Interviewer: How does a binder cover exposed hydrophobic side chains when arginines lie all around them? That is the problem at this site on the iron dicitrate transport regulator FecR, from Oxalobacteraceae.

The target sequence: MSTAIDAHAAHEAAHWMMRLQGGELDDASRQALARWRARHPRNEAAWQRAEQVCRTFGMLSAPLAMPVLDRPARVQRRATLKPLAVLIVAGPAGWAMLKVAPWQEWTADLRTATGEIRHLTLADGSRLSLNTASAADIGFSAALRLVHLRAGEIHVATAPDPHPGRRPFIVRTSNGSVRAIGTRFTVRQDASLLGARTHVAVAQGAVEVRPAEGRPVILQAGWQASFDAAAASTPQPLAPHANAWLKGLLYADDTPLADVLAQLARYRHGVVRCDPAVARLRVSGVYQLRDTDALLALLQASLPIRVRRPSRFWISVEPA

The starting minibinder: SREEEIRRLQARAIMLLGQMFVASYIIEDDPEVTDENREKMKRELAQLLREFRETKRRIAELQ

The two are predicted to dock like this:
Amino acid sequence: MSTAIDAHAAHEAAHWMMRLQGGELDDASRQALARWRARHPRNEAAWQRAEQVCRTFGMLSAPLAMPVLDRPARVQRRATLKPLAVLIVAGPAGWAMLKVAPWQEWTADLRTATGEIRHLTLADGSRLSLNTASAADIGFSAALRLVHLRAGEIHVATAPDPHPGRRPFIVRTSNGSVRAIGTRFTVRQDASLLGARTHVAVAQGAVEVRPAEGRPVILQAGWQASFDAAAASTPQPLAPHANAWLKGLLYADDTPLADVLAQLARYRHGVVRCDPAVARLRVSGVYQLRDTDALLALLQASLPIRVRRPSRFWISVEPA
Amino acid sequence: SREEEIRRLQARAIMLLGQMFVASYIIEDDPEVTDENREKMKRELAQLLREFRETKRRIAELQ
């Protein structure tokens, strides 16, 4: 049964494969891999392709264990927020439902497809935007306003909590947490489960970044940083136009072509290749993310490059 | 720093490997791919592999 390989699942499979190349997985990690493979057919498909590729190119130094990474007999519950998945309902009925819903608990499972950007207002009045190929669980409880970012990138503009307890607003990732202090900020998870980094950029206010196993640090407006489970990186000044995607725009200002193409690739299915010979060409302009074909055409018109399309899922950018 | 460089290279290696998985699927299973284009695409996949191996080598050199 042939199914298209999901790029997010392929990225997660790559994370697992890199861990295997680093040596034998412990029992907890083997169980986590089995749970991930069983979670969705797209993950198993990505894993089977990953095994095939790695076998073909001799990338696994140790044989896969027997039993070969099997489906778990029992999956640990990680979806503790699953009981009350609620989508935001637009219109008068949706508004009325939000007004009468118990505010001690509000849950939702939010997703965006590749190329989709969503904007919504949460139950507390905060604004949440999901960038391309993102997945987040919302779990507002009596104690906190939780957003669990499973994949991709979100932007948050917090509102004062209407709840009398003034619940903290927390974005949790696989690397730790980010607590809002009256803020506008962006959180991006490189991979949902595998020790990738979380990237945080603060446009207004401040956040507390708390690595899962490390000391918290405060990140002020105008700064960005990344963190893994152990520690946060040295803060860097916020990149200009970092949140242009909120308006569906990609800003490039003297930006290497390879970096522009890497951003463009986030909004398309398939593969975008950049020949190293043209990777350092400089791009300046403002482009609409909703039409990445037009973006490629504009690049081809303004740079000494050729855009080849051997299939609808494969873009090769090479010297003209 | 050296630790930041290692982390950056590890992220790149994972990205390259994931791209190789998707590329392999397209080469083998996309019906739009002609025989002529398949050979060119296989050469591009080979380039991804070289970039991946170079990235891993740089990681090993740093620690």

Designer: It uses two helices joined by a loop. All structures and effects here are computed, with no experimental confirmation. Substitutions are always in the binder, and the residues they touch are the target's.

Interviewer: Arg7 sits near the target's Arg197, and loop residue Asp30 hydrogen-bonds to Ser311. Are Arg7 to Tyr and Asp30 to Thr worth making?

Designer: Not for binding; no change is expected. Tyr7 grazes Arg197 and Thr30 rests against Ser311. Any relief of repulsion may be offset by lost polar contacts.

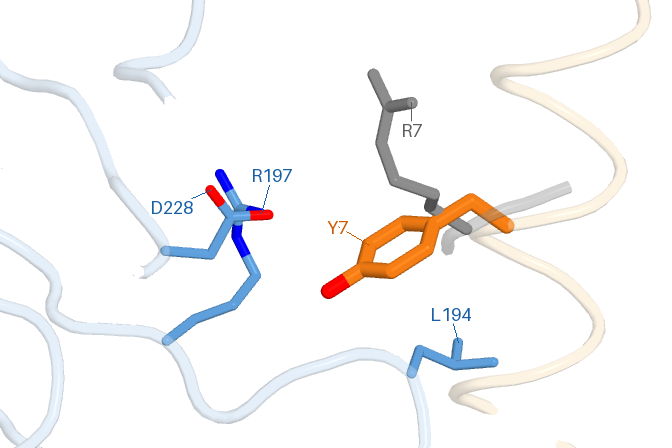
Arg7 to Tyr, old side chain gray and new orange, with target Leu194, Arg197 and Asp228 in blue. Dashes in these pictures mark polar contacts in a single prediction; the description keeps to bonds found in a majority of the models.

Interviewer: Asp29 and Glu51 form salt bridges with Arg49 and Arg273. Suppose both become Leu. Is that an upgrade?

Designer: More of a wash, as predicted. Neither leucine finds much contact, but binder Glu28 takes over the Arg49 bridge, perhaps compensating.

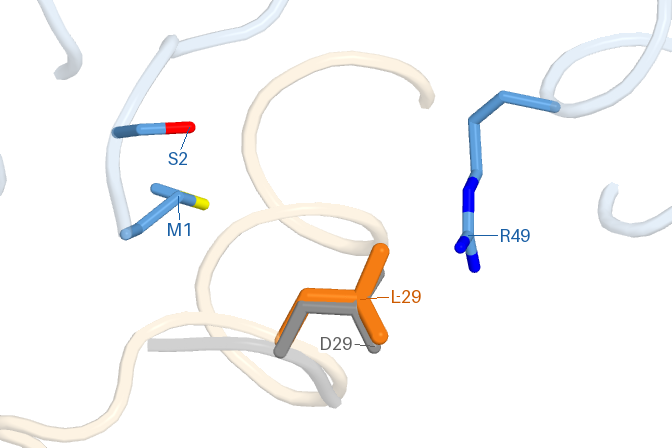
Asp29 to Leu, with target Met1, Ser2 and Arg49.

Interviewer: Ser24 hydrogen-bonds to Arg49, while Glu44, on the second helix, contacts Arg308, Trp314 and Ser316. Do Ser24 to Thr and Glu44 to Ile favour or disfavour binding?

Designer: They strongly favour predicted binding, giving the best design so far. Thr24 meets Val53, and Ile44 keeps only Trp314. That aromatic ring probably prefers a hydrocarbon neighbour to a carboxylate, though neither substitution is isolated.

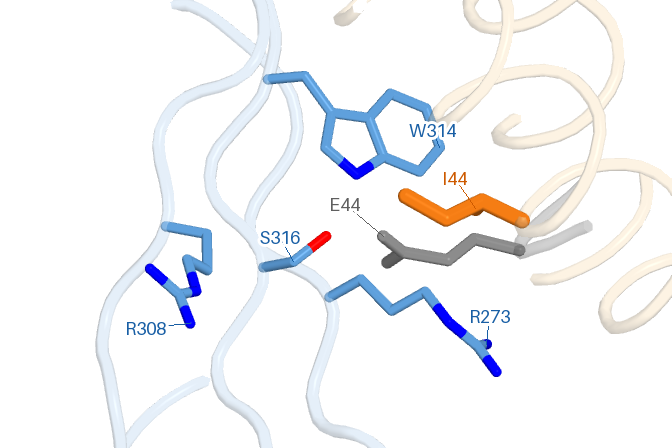
Glu44 to Ile, with target Arg273, Arg308, Trp314 and Ser316.

Interviewer: On the first helix, Ile14 touches Ala14, His15 and Met18, and Ile26 touches Ser311, Phe313 and Trp314. Would Ile14 to Thr with Ile26 to Leu lose grip?

Designer: Yes, the modelled grip loosens greatly. Thr14 gains His11 but loses Met18, and Leu26 loses Phe313. Thinner coverage of two hydrophobic patches is the likely cost.

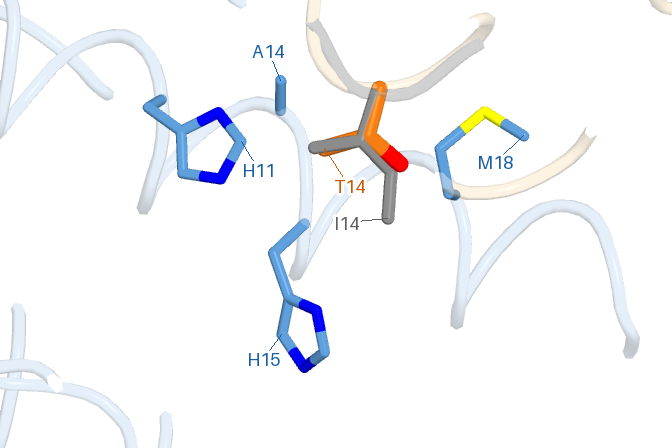
Ile14 to Thr, with target His11, Ala14, His15 and Met18.

Interviewer: Ala11 has no steady partner, and Lys40 only brushes Pro310. True or false: Ala11 to Glu with Lys40 to Tyr boosts affinity.

Designer: True, predicted affinity rises, and both carry forward. Tyr40 lies against Arg308 and Pro310 and hydrogen-bonds to Ser316 and Glu318. That fit plausibly outweighs placing Glu11 near the like-charged Asp190, although their effects are not separated.

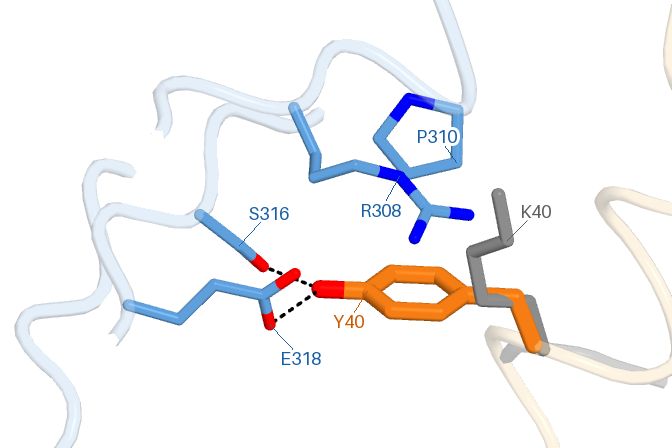
Lys40 to Tyr, with target Arg308, Pro310, Ser316 and Glu318.

Interviewer: Gly18 skims Ala10 and Ala14, Glu28 bonds with Arg49 and Gln52, and Asn37 with Pro310's backbone. Is binding diminished by Gly18 to Ser, Glu28 to Gln and Asn37 to Gln?

Designer: No, it is predicted to hold level. Ser18 meets Ala10 and His11, Gln28 hydrogen-bonds to both old partners, and Gln37 touches Pro310 without the backbone bond. Small gains and losses may cancel.

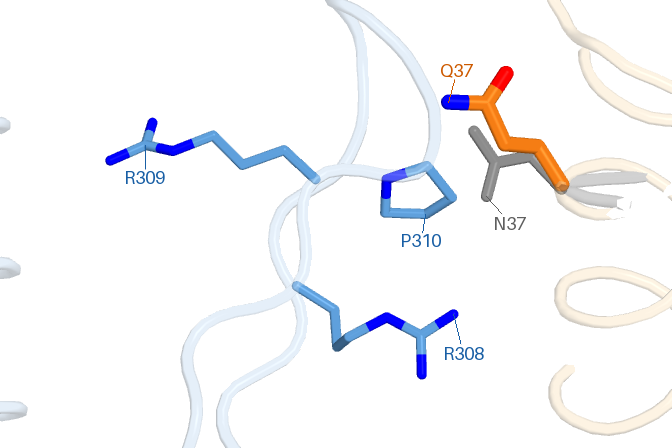
Asn37 to Gln, with target Arg308, Arg309 and Pro310.

Interviewer: Gln10 hardly reaches Leu194, Gly18 skims those alanines, and Ile44 leans on Trp314. Are Gln10 to Glu, Gly18 to Met and Ile44 to Leu worthwhile?

Designer: No change in binding is expected. Glu10 makes little contact, the new methionine meets Ala14, and Leu44 touches Arg273 and Trp314. Binder Ile14 and Leu17 lose Ala14, so packing seems merely redistributed.

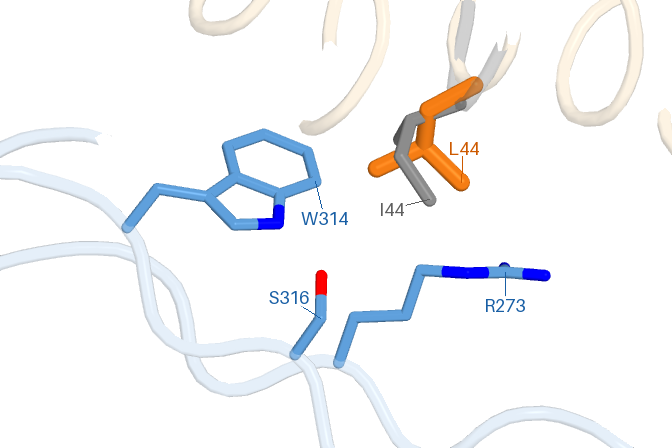
Ile44 to Leu, with target Arg273, Trp314 and Ser316.

Interviewer: Gln19 touches Val271 and Trp314, Glu32 pairs with Arg312, and Leu45 meets Phe57. Would Gln19 to Met, Glu32 to Ala and Leu45 to Arg be an upgrade?

Designer: No, this mutant is a predicted wash. Met19 and Arg45 keep the same partners, while Ala32 gives up a loop salt bridge that may be too exposed to matter.

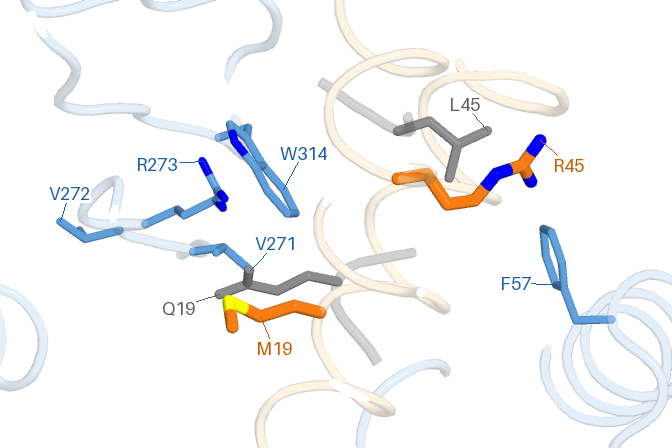
Gln19 to Met and Leu45 to Arg, with target Phe57, Val271 and Trp314.

Interviewer: Ala23 sits against Trp314, Glu28 holds Arg49 and Gln52, and Tyr40 bonds to Ser316 and Glu318. Comment on Ala23 to Glu, Glu28 to Asp and Tyr40 to Arg.

Designer: Together they strongly disfavour computed binding. Glu23 puts charge against Trp314, the shorter Asp28 scarcely reaches its partners, and Arg40 pairs with Glu318 but sits near Arg308. Any of these could contribute.

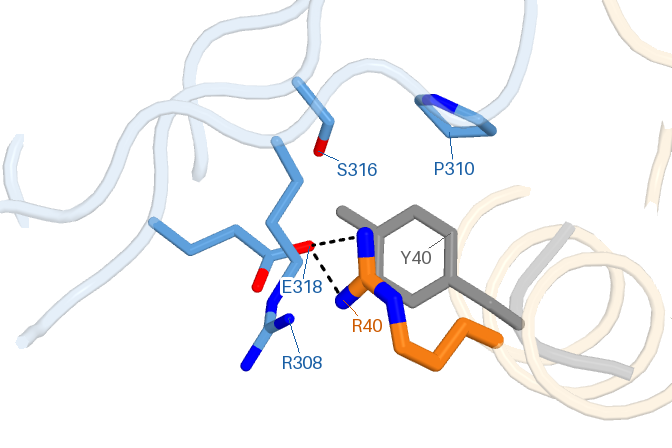
Tyr40 to Arg, with target Arg308, Pro310, Ser316 and Glu318.

Interviewer: Thr24 touches Arg49 and Val53; Tyr25 covers Ala4, Ile5 and Phe313; Leu48 meets Arg273 and Trp314. Would Thr24 to Tyr, Tyr25 to Val and Leu48 to Glu loosen the grip?

Designer: No, the modelled grip stays about the same. Val25 touches just Ile5 and Arg49, but Tyr24 meets Gln52 and Val53, and Glu48 adds a salt bridge to Arg273, possibly making up the difference.

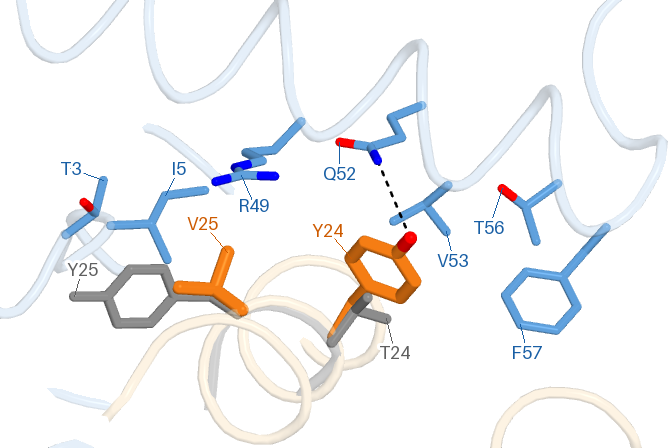
Tyr25 to Val and Thr24 to Tyr, with target Ile5, Arg49, Gln52 and Val53.

Interviewer: Again Ala23 faces Trp314, and Tyr25 covers Ala4, Ile5 and Phe313. True or false: Ala23 to Met with Tyr25 to Lys raises affinity.

Designer: False; predicted affinity drops sharply. Met23 still touches Trp314 but may crowd it. Lys25 loses Ala4 and Phe313 and brings positive charge beside Arg49. Either could be responsible.

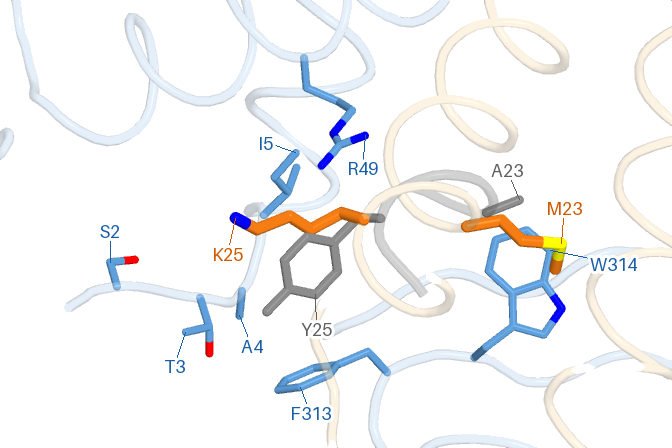
Tyr25 to Lys and Ala23 to Met, with target Ile5, Arg49, Phe313 and Trp314.

Interviewer: Glu28 and Glu32 pair with Arg49 and Arg312. Is binding diminished by Glu28 to Met and Glu32 to His?

Designer: No, it is computed to be unchanged. Met28 only grazes Gln52, as His32 does Arg312, suggesting both salt bridges are dispensable.

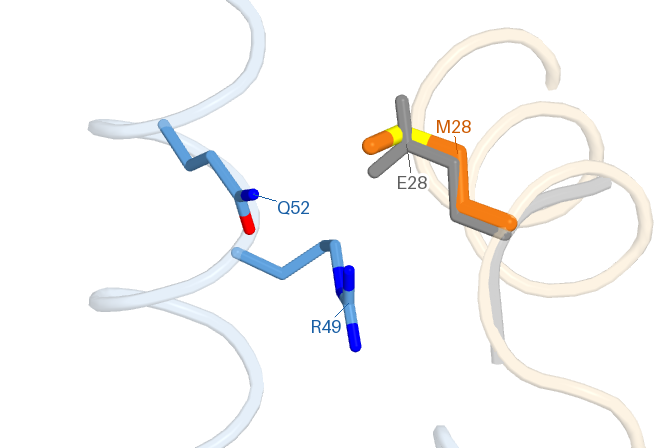
Glu28 to Met, with target Arg49 and Gln52.

Interviewer: Thr24 rests on Arg49 and Val53, Tyr25 on its hydrophobic patch, and Asp30 contacts Ser311, Arg312 and Phe313. Are Thr24 to Ser, Tyr25 to Trp and Asp30 to Arg worth it?

Designer: Probably, yes. A gain is predicted, making this the best design so far. Ser24 hydrogen-bonds to Arg49 again, Trp25 spans Ala4, Ile5, Arg49 and Phe313, and Arg30 retains Phe313. The broader ring and restored bond may outweigh repulsion between Arg30 and target Arg312.

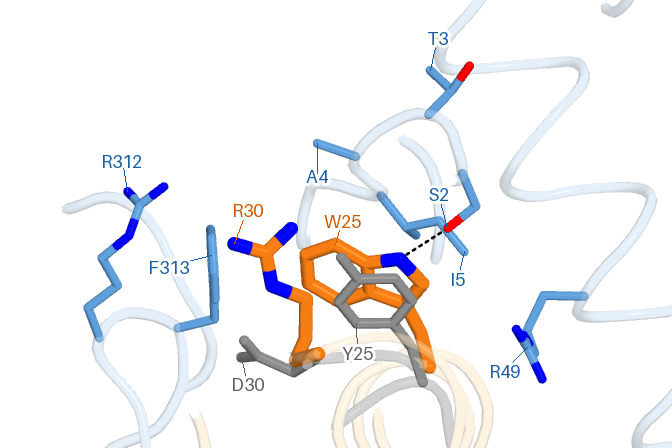
Tyr25 to Trp and Asp30 to Arg, with target Ala4, Ile5, Arg49, Arg312 and Phe313.

Interviewer: Trp25 spans those four residues, and Tyr40 still bonds to Ser316 and Glu318. Would Trp25 to Met with Tyr40 to Glu be an upgrade?

Designer: No, a predicted downgrade. Met25 gains Ala46 but loses Ala4 and Phe313. Glu40 pairs with Arg308, yet forfeits both hydrogen bonds and approaches the negative Glu318. Losing either ring could explain it.

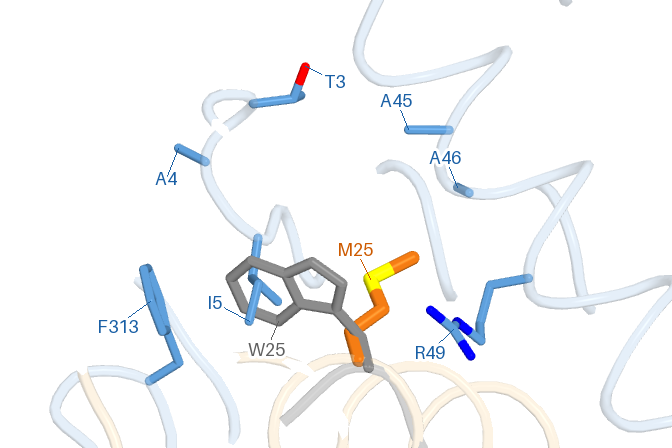
Trp25 to Met, with target Ala4, Ile5, Ala46, Arg49 and Phe313.

Interviewer: Ile44 now touches Arg273 and Trp314, and Gln47 hydrogen-bonds to Arg273. Do Ile44 to Met and Gln47 to Asn favour or disfavour binding?

Designer: Neither, by prediction. Met44 keeps both partners, while Asn47 has no steady contact. Hydrophobic cover probably matters more here than that hydrogen bond.

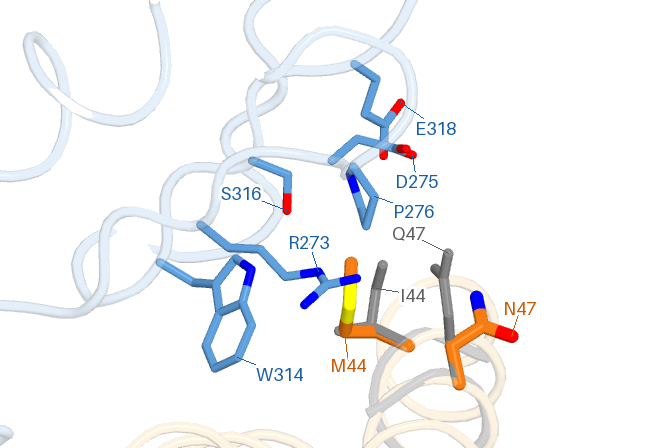
Ile44 to Met and Gln47 to Asn, with target Arg273 and Trp314.

Interviewer: Which design is best overall?

Designer: The mutant carrying Glu11, Trp25, Arg30, Tyr40 and Ile44, with Ser24 restored. It is predicted to bind far better than the start, with a confidently modelled interface.

Its sequence: SREEEIRRLQERAIMLLGQMFVASWIIEDRPEVTDENREYMKRILAQLLREFRETKRRIAELQ

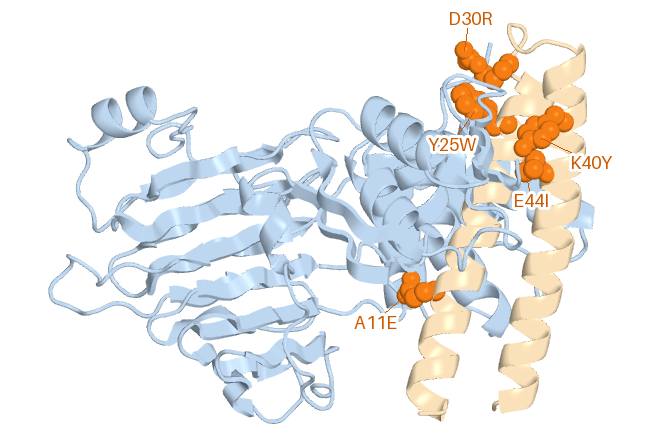
The final complex, target pale blue and binder pale orange, with side chains changed from the start as orange spheres.

Interviewer: So what does this target want from a binder?

Designer: The predictions favour hydrophobic cover around target Trp314, with a small Ala23 and a nonpolar residue at binder position 44, where Ile, Leu and Met appear comparable. They favour a broad aromatic at 25, Tyr40 for packing and hydrogen bonds, and keeping Ile14 and Ile26. Binder Phe21 nestles among the target's helices, though no mutant tests it.

They discourage bulk or charge at 23, lysine at 25 and charge at 40, while salt bridges from 28, 29, 32 and 51 look negotiable. Because the substitutions come in groups, each preference remains an inference.